The target was a GGDEF domain-containing protein from Caldifermentibacillus hisashii.

Target sequence: MMLDIDYFKSINDQYGHQSGNEILIQMSDLLREIVGNRGTLTRYGGEEFIIILPDVKKEEAIQMGESIRQTIENFSFYMHDNLADERKTISTKITVSIGVASAPADTDNAISLIRYADRALYLGAKRVGRNKVAEKSFLAI

Starting nanobody, numbered sequentially along the chain: QVQLVESGGALVQPGGSLRLSCAASGFTLSGHLMRWYRQAPGKEREWVAGMTPSGRLKSYEDSVKGRFTISRDDARNTVYLQMNSLKPEDTAVYYCNVFYNRDYWGQGTQVTVSS

All structures and outcomes here came from computer prediction rather than measurement, and real binding may differ.

## Threonine 52

We begin with Thr52→Ala, in the binder's CDR2, where threonine lay against the target's helical Glu33 and hydrogen-bonded to it. The variant came out far behind the starting design, our first reference, in the prediction. It could not be placed reliably, probably because alanine lacks the hydroxyl for that bond.

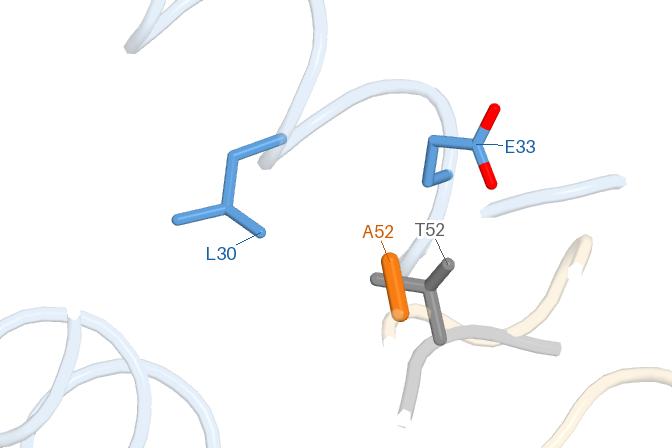
Thr52→Ala near Leu30 and Glu33, with the old side chain gray, the new one orange and target residues blue. These views use one predicted model apiece and draw its polar contacts as dashes; some don't hold up in repeat predictions, and the text doesn't count them.

## Phenylalanine 99

In CDR3, Phe99→Glu replaced a ring resting on the target's Gln63 and Met64. Binding was predicted to weaken greatly. No dependable complex emerged, suggesting that this helical patch suited a hydrophobic ring better than a charge.

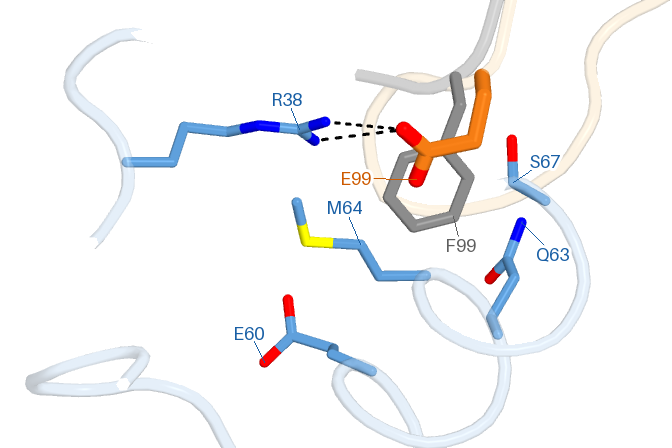
Phe99→Glu near the target's Gln63, Met64 and Ser67.

## Lysine 58

Lys58→Pro changed a CDR2 residue that only grazed the target's Phe75. It was predicted to destabilize the complex severely, and the binding position became uncertain. Proline restricts the backbone and may have distorted the neighboring contact residues.

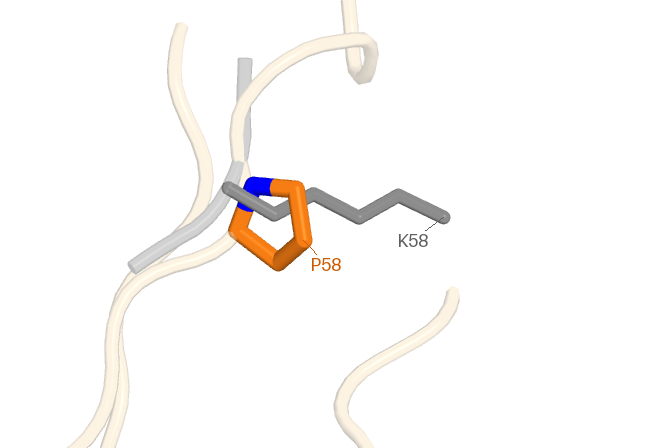
Lys58→Pro, with no target residue close enough to be drawn.

## Serine 54

Ser54→Tyr removed another CDR2 hydroxyl bonded to the target's Glu33. The variant was predicted to bind far worse, with no convincing placement. Tyrosine has a hydroxyl too, but its ring was probably too large here.

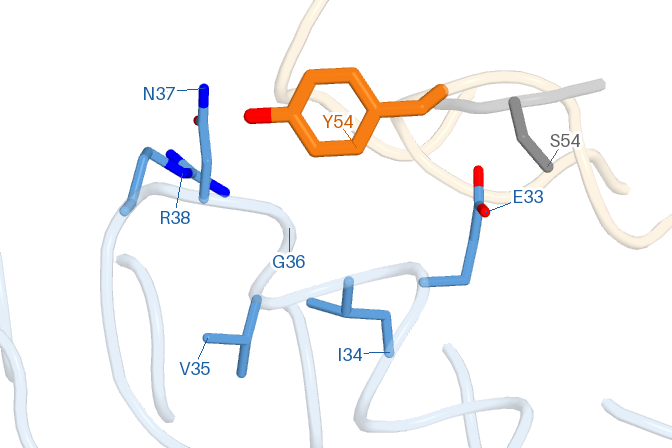
Ser54→Tyr beside the target's Glu33 through Arg38.

## Leucine 33

Leu33→Phe enlarged a CDR1 side chain that leaned on the target's Thr71. This fell far behind in the prediction. The model found no trustworthy arrangement, perhaps because the rigid ring crowded the helix.

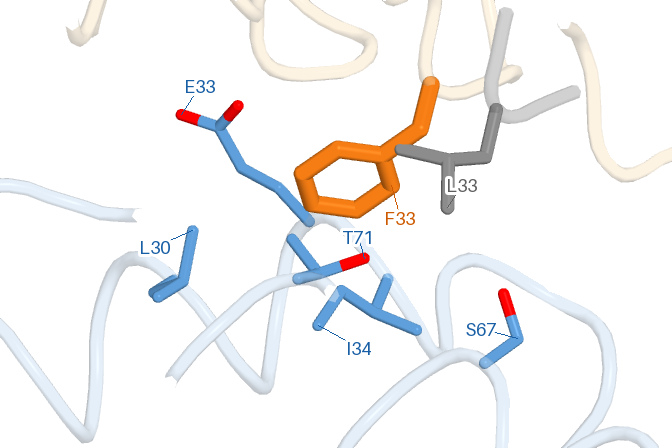
Leu33→Phe near the target's Leu30, Ile34 and Thr71.

## Back to position 58

Lys58→Arg revisited the lysine at the edge of the target's Phe75. It came out ahead in the prediction and became the reference. Arginine touched Phe75 just as lightly, while the binder's Asn101 gained contact with the target's Glu60. The local contacts did not explain the gain.

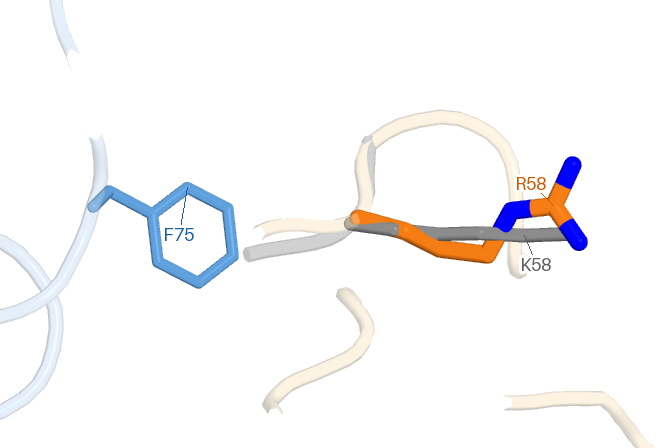
Lys58→Arg beside the target's Phe75.

## Arginine 102

Arg102→Tyr altered a CDR3 residue that brushed the target's Gln63. The variant was predicted to bind worse. Tyrosine merely skimmed Glu60 and Gln63. The binder's Asn101 left Glu60 and hydrogen-bonded to the target's Arg38, while the binder's His32 lost its bond to that arginine, possibly a poor exchange.

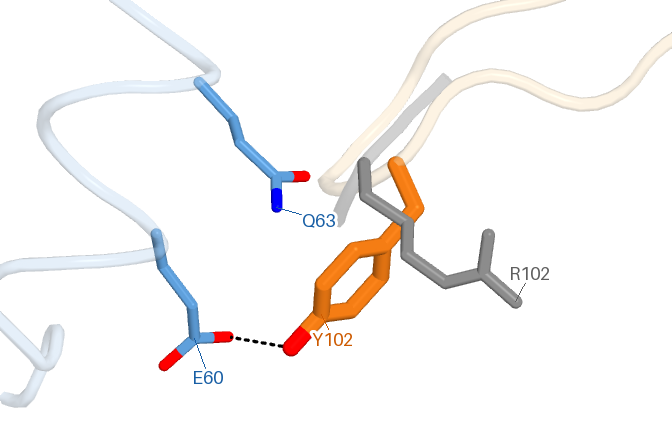
Arg102→Tyr near the target's Glu60 and Gln63.

## Leucine 57

In the reference, CDR2's Leu57 sat against the target's Asp29, Leu30 and Glu33. Leu57→Phe was predicted to weaken binding. The ring kept those contacts and reached Phe75, but the binder's Ser59 and Lys65 lost hydrogen bonds to the target's Ser76, and Asn101 lost its contact with Glu60. Those losses may have outweighed the added packing.

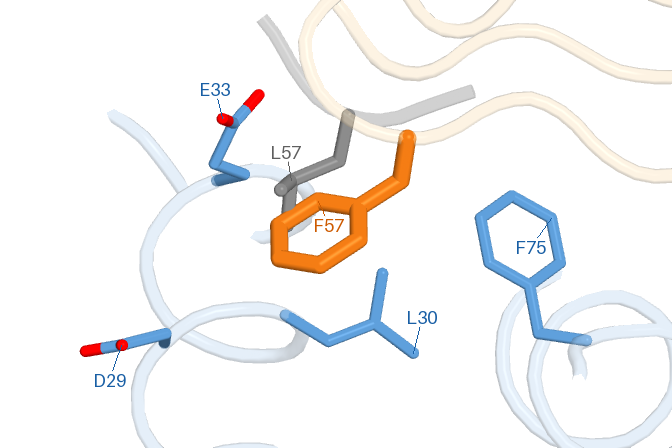
Leu57→Phe among the target's Asp29, Leu30, Glu33 and Phe75.

## Position 57 again

Leu57→Trp put a larger ring in place of that same leucine. It was predicted to stabilize the complex and was carried forward. Tryptophan nestled against the target's Gln26, Leu30, Phe75 and Phe77 and hydrogen-bonded to Asp29. The binder's Ser54 added a backbone bond to Glu33, although Lys65 lost its bond to Ser76. Indole's reach and NH donor, which phenylalanine lacks, probably made the difference.

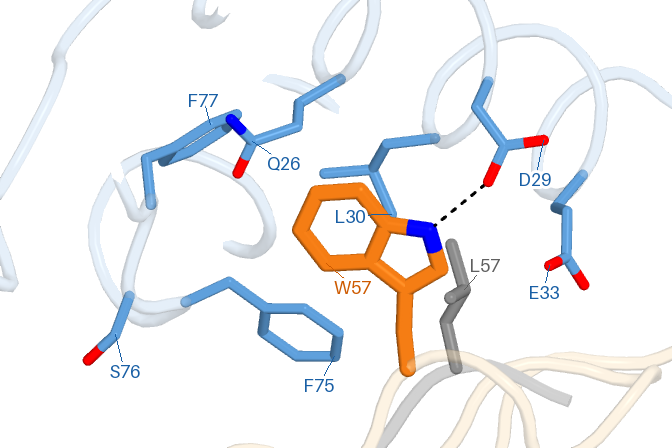
Leu57→Trp with the target's Gln26, Asp29, Leu30, Phe75 and Phe77.

## Positions 54 and 99

Next came Ser54→Gly + Phe99→Ile. Serine had bonded to the target's Glu33 through side chain and backbone, and phenylalanine had covered its Gln63, Met64 and Ser67. The pair was predicted to bind far worse, without a reliable complex. Losing the hydroxyl, the ring or both could have been responsible.

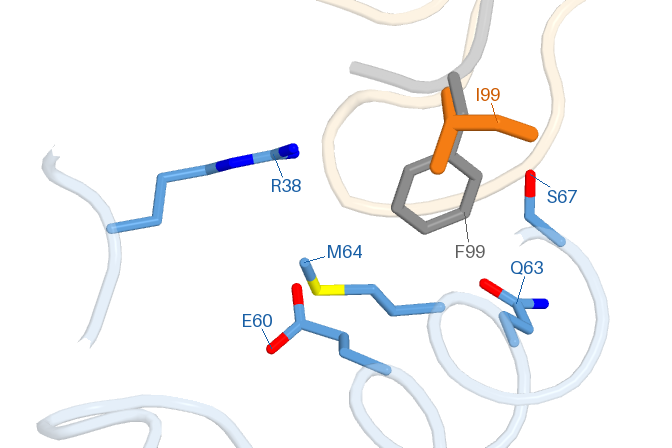
Phe99→Ile near the target's Gln63, Met64 and Ser67.

## Positions 53 and 59

Pro53→Gly + Ser59→Gly trimmed a proline touching the target's Glu33 and a serine that met Phe75 and hydrogen-bonded to Ser76's backbone. The variant came out behind in the prediction. Both glycines made only faint contact. New polar links elsewhere, including a salt bridge from the binder's Asp62 to the target's Lys93, apparently did not compensate.

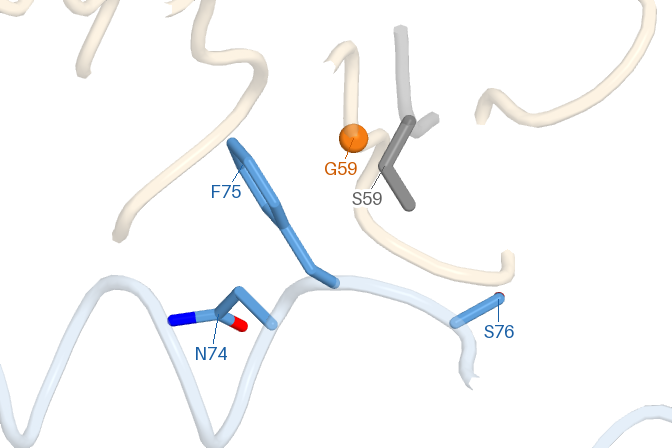
Ser59→Gly near the target's Asn74, Phe75 and Ser76.

## Serine 59

Ser59→Arg put a long, charged side chain where serine met the target's Phe75 and Ser76. A large destabilization of the complex was predicted. With no credible placement to inspect, we could only suspect that arginine fitted poorly in this background.

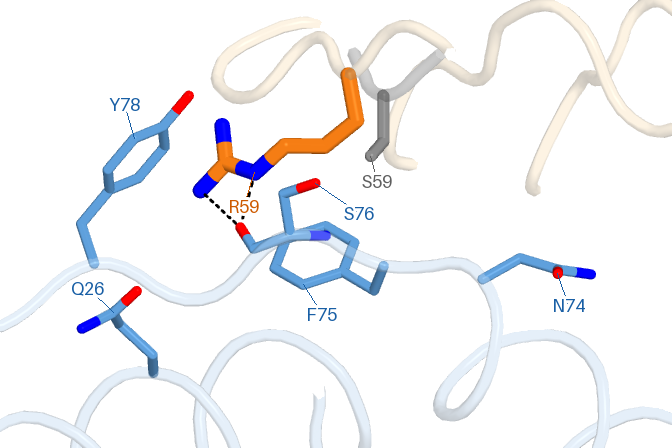
Ser59→Arg near the target's Phe75, Ser76 and Tyr78.

## Histidine 32

His32→Tyr changed a CDR1 residue that by now had no consistent target contact. The mutation was predicted to strengthen binding and joined the reference. Tyrosine lay against the target's loop residue Arg38, plausibly because aromatic rings pair well with arginine's flat, charged group.

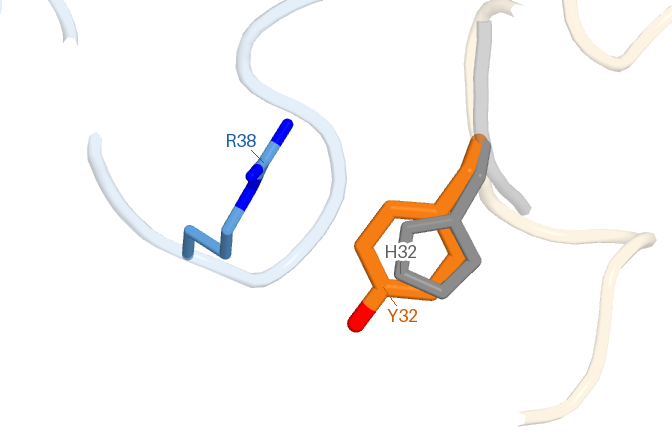
His32→Tyr beside the target's Arg38.

## Back to position 52

Thr52→His replaced the threonine bonded to the target's Glu33. This variant landed far behind in the prediction, its position unresolved. Taken with alanine, that suggested the site needed both a hydrogen-bond donor and a compact shape.

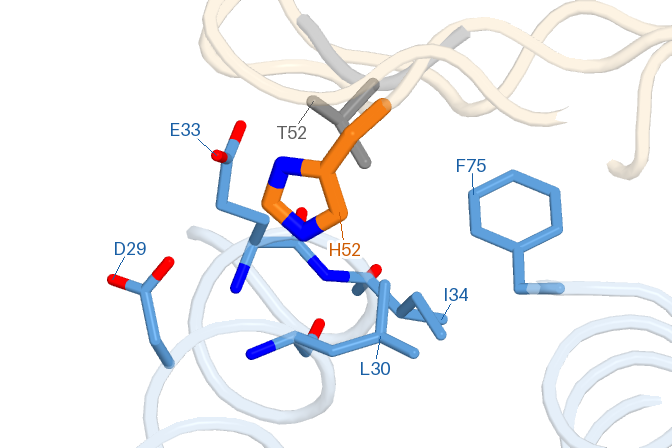
Thr52→His laid onto the earlier design's pose, near the target's Leu30, Glu33 and Ile34.

## Position 59 again

Ser59→Leu offered a hydrophobic side chain in place of the serine touching the target's Phe75 and Ser76. Predicted binding was far worse, and no firm arrangement emerged. Leucine could not supply a side-chain hydrogen bond to Ser76, which may have contributed.

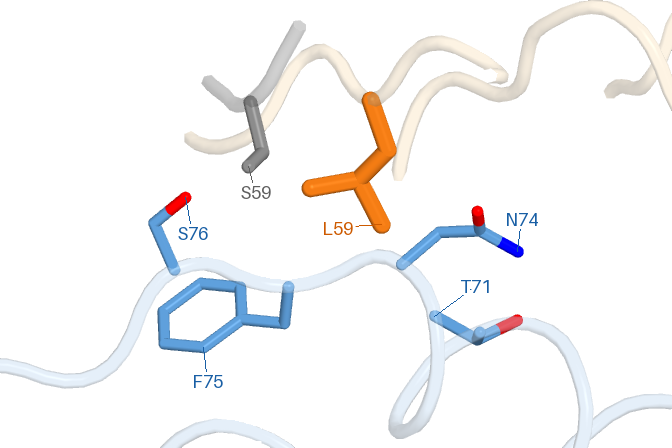
Ser59→Leu near the target's Asn74, Phe75 and Ser76.

## Back to position 102

Arg102→Ser shortened the arginine that skimmed the target's Gln63. Predicted binding was essentially unchanged, and the reference stayed. Serine made the same faint contact, so arginine's charge seemed to contribute little.

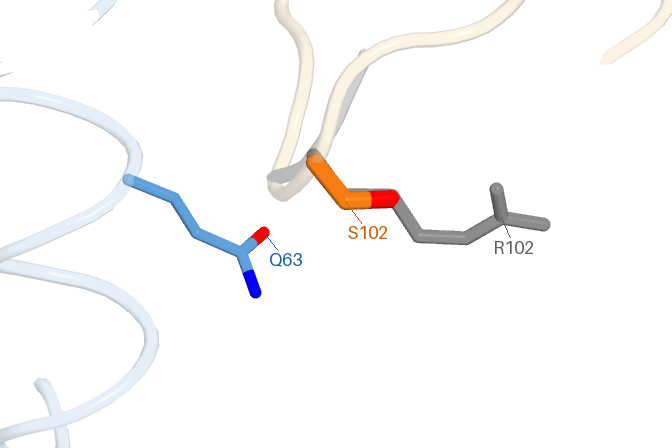
Arg102→Ser beside the target's Gln63.

## Positions 56 and 101

In Arg56→Lys + Asn101→Leu, the arginine had formed salt bridges with the target's Asp29 and Glu33, while the asparagine had grazed its Glu60 and Gln63. Together they were predicted to weaken binding. Lysine bridged only to Asp29, and leucine stayed peripheral. The binder's Arg35 and Tyr100 also lost hydrogen bonds to the target's Ser67 and Arg38, respectively. Arginine's broader head probably spanned the acids better, though neither mutation was tested alone.

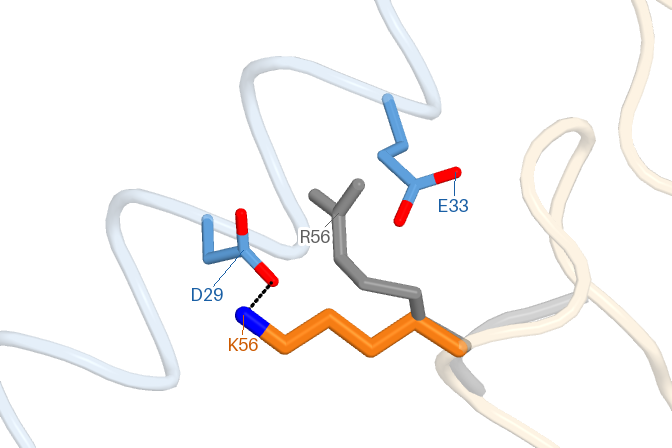
Arg56→Lys near the target's Asp29 and Glu33.

## Positions 51 and 59

Met51→Ile + Ser59→Arg changed a methionine that brushed the target's Phe75 and the serine engaging Phe75 and Ser76. The pair came out ahead in the prediction and became the reference. Arginine stretched along the target's Phe75, Ser76 and Tyr78, keeping the bond to Ser76's backbone, while isoleucine remained marginal. The binder's Leu33 lost contact with Thr71, and Phe99 lost a backbone bond to Arg38. Arginine alone had fared very differently, so Ile51 may have helped accommodate it, although Tyr32 had also arrived since.

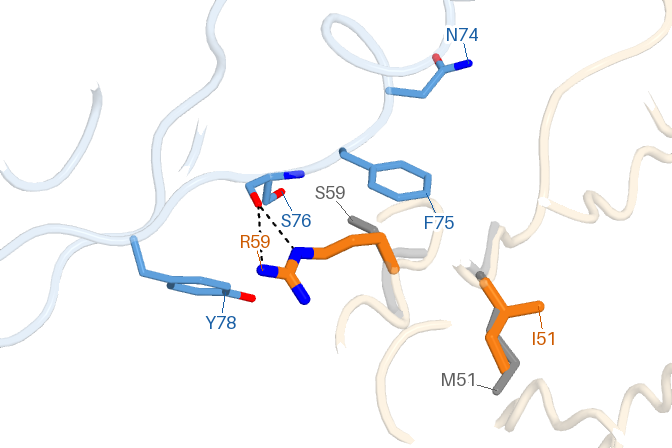
Ser59→Arg + Met51→Ile near the target's Asn74, Phe75, Ser76 and Tyr78.

## What the predictions favored

The best design carried His32→Tyr + Met51→Ile + Leu57→Trp + Lys58→Arg + Ser59→Arg. It was predicted to bind far better than the start, with a confidently modelled interface.

Final sequence: QVQLVESGGALVQPGGSLRLSCAASGFTLSGYLMRWYRQAPGKEREWVAGITPSGRWRRYEDSVKGRFTISRDDARNTVYLQMNSLKPEDTAVYYCNVFYNRDYWGQGTQVTVSS

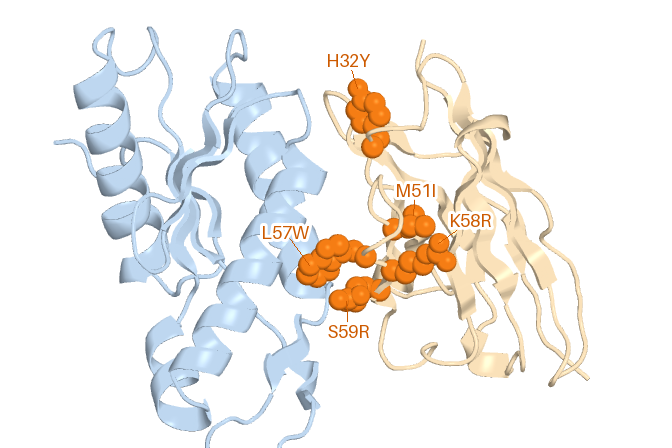
The final complex, with the target pale blue, the binder pale orange and the changed side chains as orange spheres.

So what did this target want? At its acidic Asp29 and Glu33, the predictions favored small hydroxyl side chains at binder positions 52 and 54, with Pro53 between them and Arg56 bridging both acids. Tryptophan at 57 combined packing against the target's Leu30, Phe75 and Phe77 with a bond to Asp29.

Around the target's Phe75, the binder's Leu33 and Trp47 supplied packing, and Arg59 extended to Tyr78, though it was favored only in the design containing Ile51 and Tyr32. Aromatic rings suited the remaining patches: the binder's Tyr32 against Arg38, and Phe99 against Gln63, Met64 and Ser67.

The predictions argued against alanine or histidine at binder position 52, bulky rings at 33 or 54, phenylalanine at 57, proline at 58, leucine at 59, glutamate at 99 and tyrosine at 102.